# Nanobody recognition of a bacterial RNA pseudouridylate synthase

This site on a bacterial RNA pseudouridylate synthase poses a problem of mixed chemistry. Its strands and loops place hydrophobic side chains among acidic and basic ones, so a binder has to cover greasy surface while leaving nearby charges with partners or access to water. All structures and binding effects described here are computational predictions, with no experimental measurements behind them.

Target sequence: MAYDKAYKVLAKQEGISNSKAKELIDKGLVRAQGKKVLIARGEIDINTKFSVKDVADVKVIFQDNDILAVNKPAFLTSDEIAKKYPKAIMLNRLDKETSGVMLFAKNEEFQKKAIKEFKSNNVYKEYVAIVDGKVIDEIEIDKPILTTKDRGQAKSKVDKKGKPAKTTVYPMFVEGNKSKVRVVIDTGRTHQIRVHLNYIGLPIIGDTIYGKPVANINRVLLHSKRTKIFDYDFEAVEPREFKVYDFN

Starting nanobody (VHH): EVQLVESGGGLVEAGGSLRLSCVASGLTSNIKVMAWFRQVPGQEREFVSHINRRDGFTYYADSVKGRFTISRDNAKNAMYLQMNELKPDDTAVYYCAAQQYYKTSGYGGDVKSFWGQGTQVTVSS

In silico complex, binder last:
Amino acid sequence: MAYDKAYKVLAKQEGISNSKAKELIDKGLVRAQGKKVLIARGEIDINTKFSVKDVADVKVIFQDNDILAVNKPAFLTSDEIAKKYPKAIMLNRLDKETSGVMLFAKNEEFQKKAIKEFKSNNVYKEYVAIVDGKVIDEIEIDKPILTTKDRGQAKSKVDKKGKPAKTTVYPMFVEGNKSKVRVVIDTGRTHQIRVHLNYIGLPIIGDTIYGKPVANINRVLLHSKRTKIFDYDFEAVEPREFKVYDFN
Amino acid sequence: EVQLVESGGGLVEAGGSLRLSCVASGLTSNIKVMAWFRQVPGQEREFVSHINRRDGFTYYADSVKGRFTISRDNAKNAMYLQMNELKPDDTAVYYCAAQQYYKTSGYGGDVKSFWGQGTQVTVSS
């Protein structure tokens, strides 16, 4: 039996670089015989068949001399995206598990103007989500969110001692006991939409922290769909997991 | 009882246009959402477009955005889908759907969904 490092076998099988293969394994995107490959440098049979979770590349939505807008995939952190654009300055963050519109300033003058718009609540932020429950009416959730760090991870809850947060939910379509909803936020507190929706008993599907985990759903079904700032109007194409309304 | 009747399907060449209509009878004031879905035999139905009857908000699947336009006429209890720049991939049975919402206590409610019989759209290459 011939053995080699898992990342080398994967790289050969997929026709990709060793560095890319290591990255895929380190991010938990590679399986063999239904089990995650945990150790990129571990020895494995050279005939091992891998399955690789489809991870979309970061797609540029729009770019000019002042702004860069990208469609963040769900498996990369905001900091990982920022490293791909070292001359650009991050304007907003999305959770690792959240996909969609993410904005960068390409110069400090624009950054200062854009930060003022975020602070003044002059940025329109719209999401789509799939929740457990039948959403039939517009719902306004105006509850403070307290964020703390525990073991290096941010965790949020509704709490009187938190910062102001407002989330508005609009019905789109109900299928079975699940709903697709449009979500508009005035504030961007850590995990705000996820925490607010869970607080009112409408947890997001695929959210293992604040929502309802579901077999075969391996991400939070939350997507930053549309962001408007100044005269810009950015829209991020929804990931394939959002294309089917029947989510039994 | 709510009944939905689609019309306007047919055979059209690629690049052409069709306008689908959906007329509702028995419609009540609590029908808030109407939508178009389409289905190719052997595949799951696919969302096409949705309109909220209350505020007119429209939403489109990415595959049809910019080519299809949903509209409503609340006085006639009708919904329309203008389909431009049709492609062979748009070939399907198109279904009108409506959702009647019922409030319950709390933040949720109950929903009844109604479906039309479908109208065939065939786009030849």

Numbering runs sequentially along each chain, without an antibody numbering scheme. Every replacement is in the binder, and each design is built on and compared with the current lead, initially the starting nanobody.

## CDR3 and CDR2 along the target's strands

The first design makes the replacement V111L in CDR3, where valine rests against target V174. This is expected to reduce affinity sharply, and valine stays. No reliable bound pose emerges, which suggests that the spot has little room for a longer branched side chain.

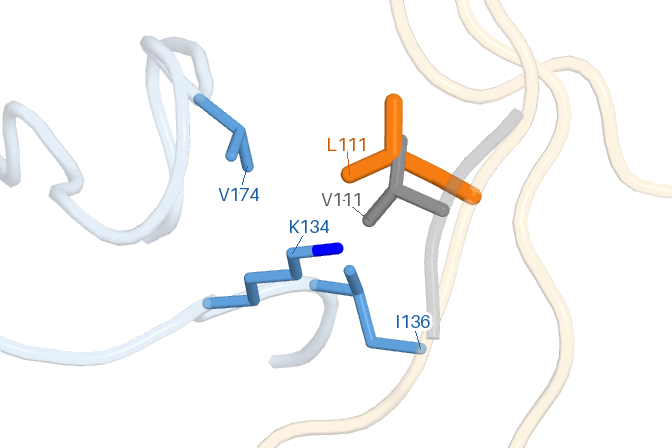
V111L near target K134, I136 and V174, with the old side chain in gray, the new one in orange and target residues in blue. The close-ups each come from a single predicted structure, whose polar contacts are dashed; the text counts only contacts that most of the models share.

The next design pairs F57Y in CDR2 with Q99K in CDR3. F57 lies against target R182, while Q99 touches target F173 and V174 and hydrogen-bonds to the V174 backbone. The pair is predicted to bind more tightly and becomes the current lead. Y57 keeps the R182 contact and adds packing and a hydrogen bond with target E126, while K99 reaches the backbone of target N248. Binder R54 gains a salt bridge to target E138, although binder D62 loses one to target K225. A hydroxyl plausibly suits the charged surroundings of position 57, but neither replacement is tested alone.

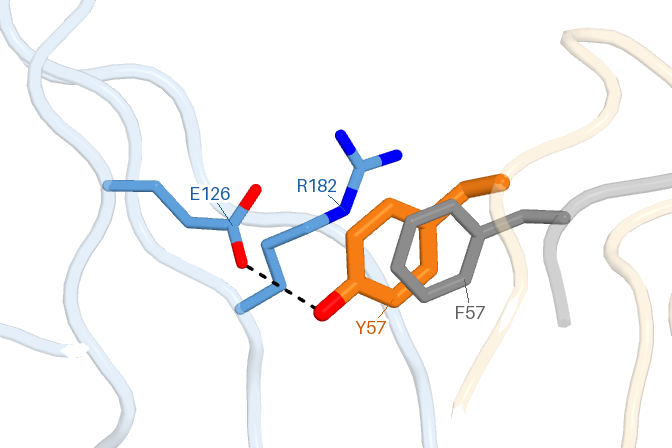
F57Y beside target E126 and R182.

## The CDR3 edge by target K134

D110S removes an aspartate that forms a salt bridge with target K134 in the starting complex but only grazes K134 and I136 in the current lead. Predicted binding is much weaker, so D110 is retained. Serine still brushes K134, but binder K32 and Y101 lose hydrogen bonds to the target backbone. The aspartate may help shape the loop or offer a useful charge near the lysine, since its direct contacts seem too slight to explain the loss.

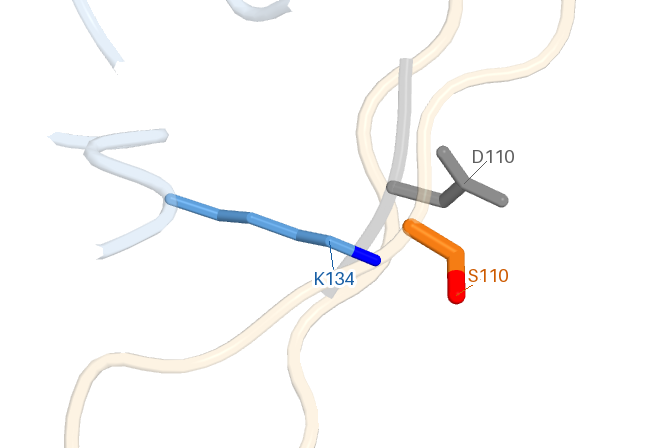
D110S next to target K134.

G109R puts a long, charged side chain on a glycine whose backbone hydrogen-bonds to target K134. The design is predicted to bind more weakly and is set aside. Arginine keeps that bond and lies against target K134 and I136, while binder K103 loses its packing on I136. Positive charge beside a lysine, or the loss of glycine's flexibility, may outweigh the added contact.

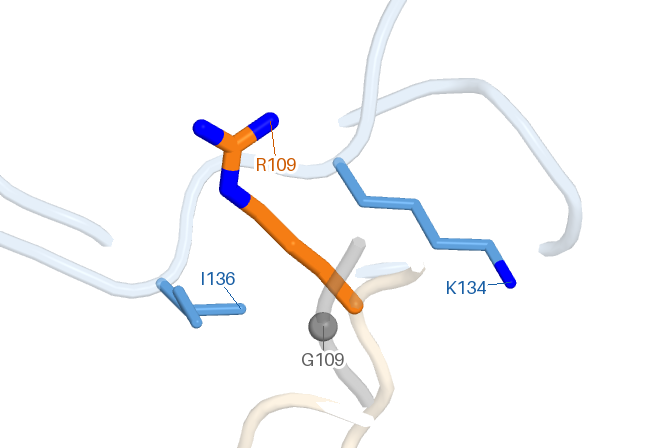
G109R alongside target K134 and I136.

## The patch from target P171 to V174

Y59L in CDR2 comes together with V111P. Y59 covers target M172, F173 and E238 and hydrogen-bonds to target K180 and E238, while V111 sits on target V174. A large drop in affinity is expected, leaving the current lead unchanged. The binder has no dependable pose, and this design alone cannot show which replacement is responsible.

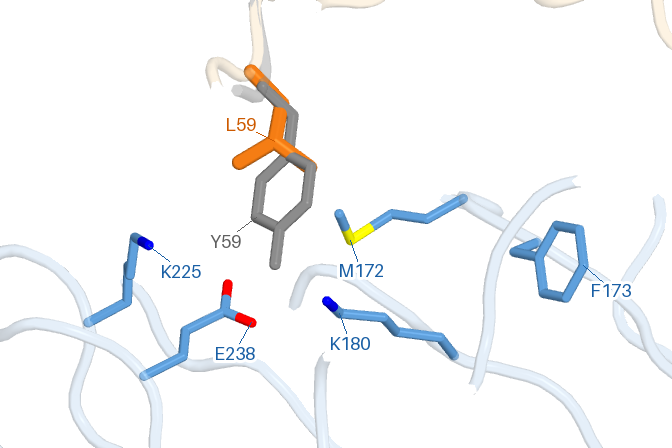
Y59L among target M172, F173, K180, K225 and E238.

Y59L is then made by itself, removing the same packing and hydrogen bonds. It too is predicted to bind far more weakly and is dropped. Again no pose can be trusted, so losing this tyrosine is enough to undo the modelled complex. Leucine probably cannot match the ring's reach, and it has no hydroxyl for the charged neighbors.

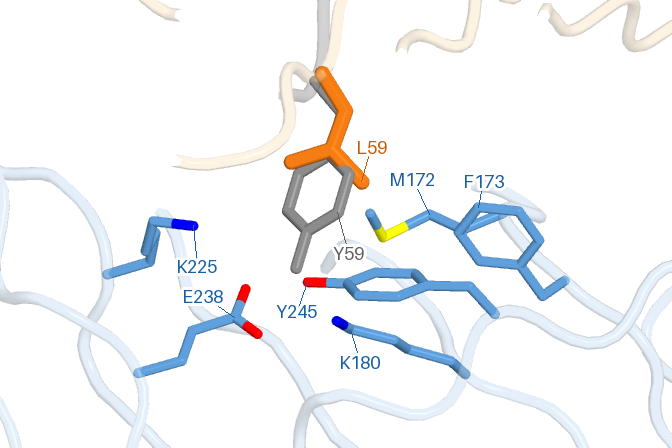
Y59L with target M172, F173, K180, K225, E238 and Y245.

Y101F takes the hydroxyl off a CDR3 tyrosine that packs against target I136 and P171 and hydrogen-bonds to the backbone of target M172. The replacement is expected to enhance affinity, and this design becomes the current lead. Phenylalanine keeps the packing and gives up the hydrogen bond. In this largely nonpolar spot, the bond may not repay the cost of taking a hydroxyl out of water.

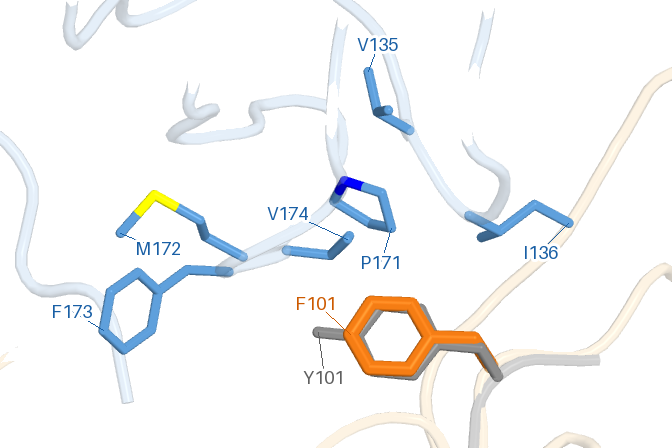
Y101F near target I136, P171 and M172.

## CDR2 and its neighbors in the other loops

D55Q, Y57H and V111L are combined next. D55 forms a salt bridge with target R182, Y57 packs there and hydrogen-bonds to target E126, and V111 meets target V174. Affinity is expected to fall steeply, and none of them is kept. No credible pose remains. V111L has already had that effect alone, so the result says little about the CDR2 replacements.

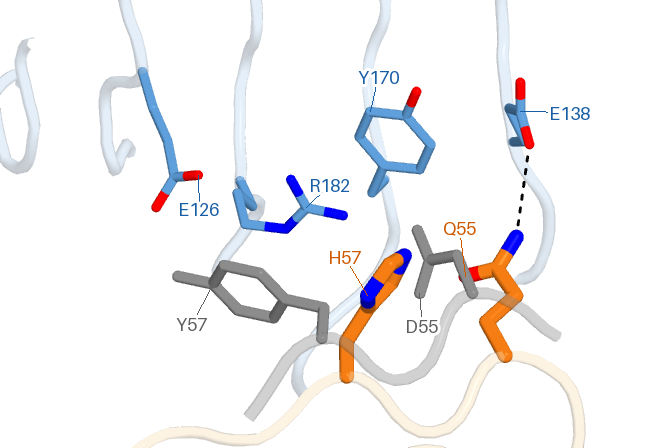
Y57H and D55Q near target E126, E138, Y170 and R182.

Another design joins N52I, at a CDR2 residue that just reaches target P171, with F101D, at the ring lying on target I136 and P171. It is predicted to bind much more weakly, and the current lead stands. The complex has no convincing pose. Putting a carboxylate against nonpolar surface is a likely cause, though N52I may contribute.

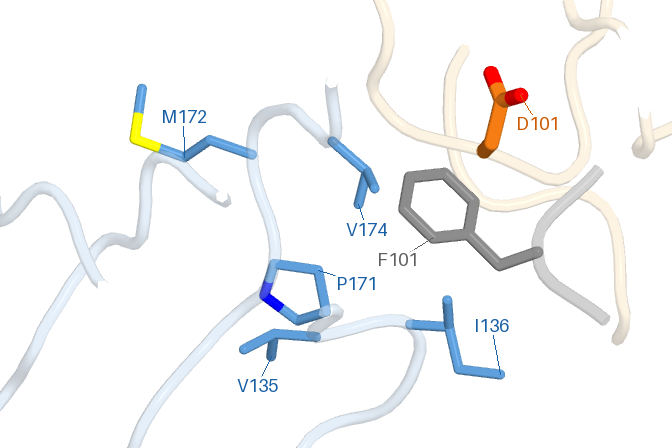
F101D near target I136, P171 and M172.

V33I in CDR1, N52G in CDR2 and Y102W in CDR3 alter residues that only skim target M172, P171 and I136, respectively. Together they are expected to reduce affinity greatly and are not carried forward. I33 and W102 remain marginal contacts, G52 makes no lasting one, and the salt bridge from binder R54 to target E138 disappears. These positions may support loop conformation, but their effects cannot be separated.

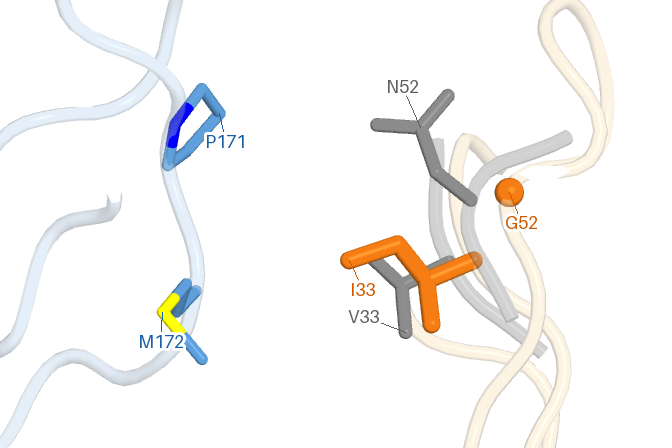
V33I and N52G beside target P171 and M172.

## The hydrophobic center and its rim

F101W enlarges the ring that sits on target I136 and P171. Much weaker binding is predicted, so phenylalanine remains. Tryptophan adds contact with target M172, but binder K32 and K99 lose their hydrogen bonds to the target backbone, and binder D62 loses a salt bridge to target K243. The bulkier ring probably shifts the binder's fit across the site.

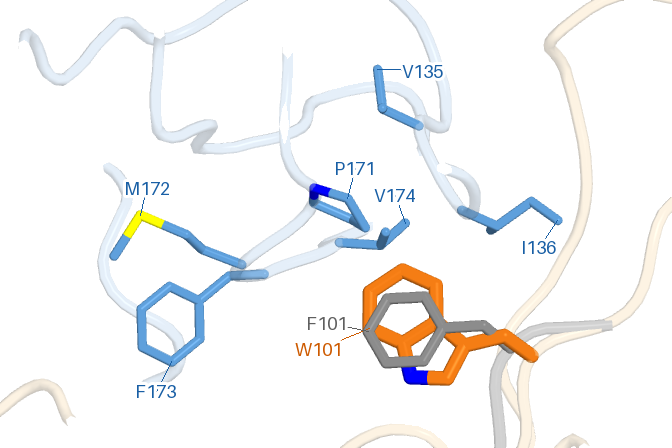
F101W near target I136, P171 and M172.

H50L replaces a CDR2 histidine that packs against target M172 and F173. This design is expected to reduce affinity and is passed over. Leucine keeps those contacts and, along with binder V33, A35 and F37, meets target F247, while binder F37 and K99 lose hold of target N248. The target's C-terminal tail appears to rearrange, perhaps at a net cost.

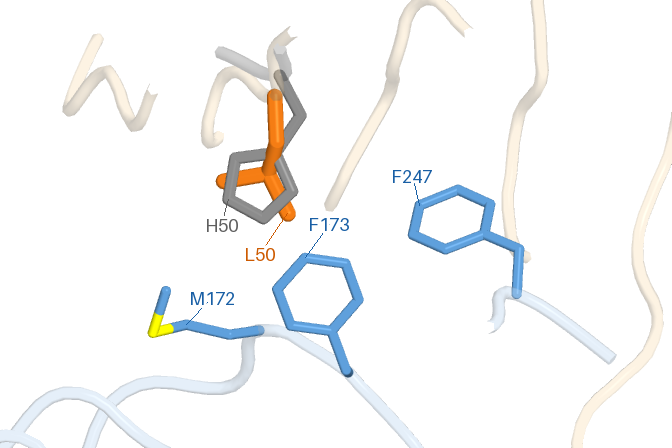
H50L with target M172, F173 and F247.

F101Y, Y102L and S113K all fall in CDR3. F101 rests on target I136 and P171, Y102 grazes I136, and S113 has no stable target contact. The combination is predicted to bind more weakly than the current lead, which is retained. Y101 regains its hydrogen bond to the target M172 backbone but loses P171, L102 still grazes I136, and K113 brushes target E175 and N248. This agrees with the earlier preference for phenylalanine, although the other replacements could share the blame.

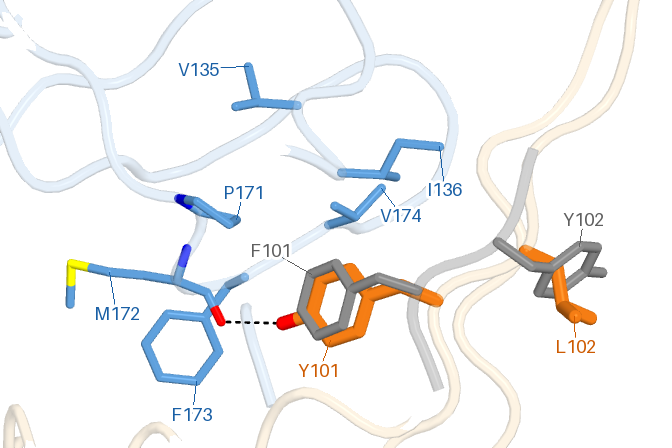
F101Y and Y102L near target I136, P171 and M172.

Q100E adds a negative charge at a CDR3 position with no persistent target contact. Predicted affinity is essentially unchanged, and the current lead is kept. Glutamate also stays clear of the target, which probably explains the tolerance, although binder K99 loses its hydrogen bond to target N248.

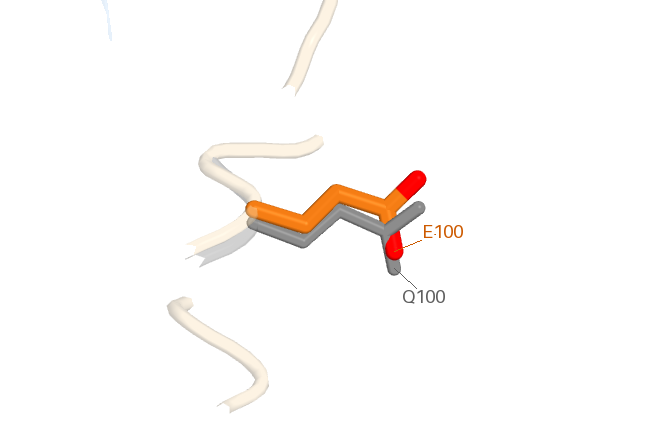
Q100E, with no target residue close enough to be drawn.

H50L and Q100E are also combined with T104S in CDR3. H50 touches target M172 and F173, while Q100 and T104 make no consistent target contact. This design is predicted to bind more tightly and takes over as the current lead. L50 now packs only on target F173, and E100 and S104 remain away from the target. Framework residues F37, F47 and W115 gain contacts with target F247, D246 and N248, respectively, while binder K103 loses its salt bridge to target D137. Since H50L alone is unfavorable, Q100E alone is neutral and T104S is never isolated, the gain belongs to the combination. A better fit to the target's tail is one possible reason.

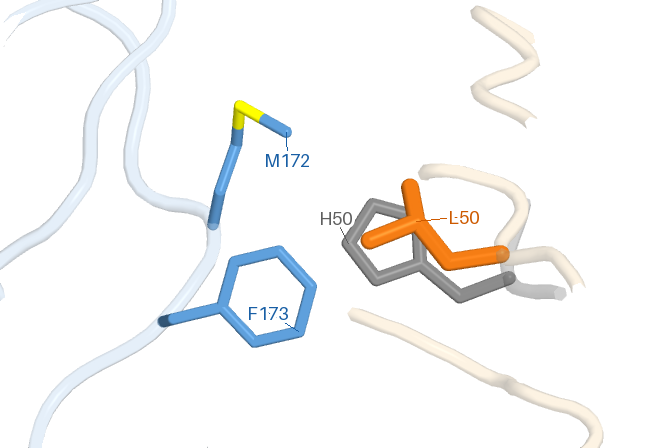
H50L beside target M172 and F173.

## The whole interface

The best design overall carries H50L, F57Y, Q99K, Q100E, Y101F and T104S. It is predicted to bind far more tightly than the starting nanobody, with a confidently modelled interface.

Final sequence: EVQLVESGGGLVEAGGSLRLSCVASGLTSNIKVMAWFRQVPGQEREFVSLINRRDGYTYYADSVKGRFTISRDNAKNAMYLQMNELKPDDTAVYYCAAKEFYKSSGYGGDVKSFWGQGTQVTVSS

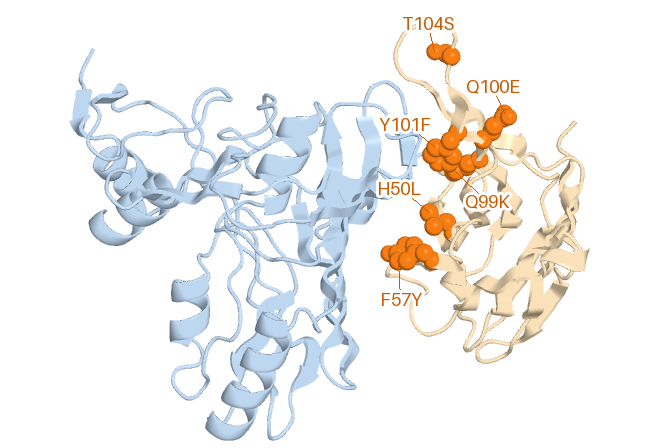
The final complex, with the target in pale blue, the binder in pale orange and side chains that differ from the start as orange spheres.

The predictions favor closely fitted side chains on the target's hydrophobic center: phenylalanine at binder position 101 against I136 and P171, valine at 111 against V174, and tyrosine at 59 spanning M172 and F173 while hydrogen-bonding to K180 and E238. At the charged rim, they favor designs with binder Y57 by target E126 and R182, and with binder K32, R54 and D55 paired with target D137, E138 and R182, respectively. Binder K99 and the framework's aromatic residues engage the target's tail.

They also favor keeping binder G109 and D110 near target K134. Extra bulk at 101 or 111 and leucine at 59 are best avoided, as, probably, is charge at 101. Leucine at 50 is supported only in company with E100 and S104.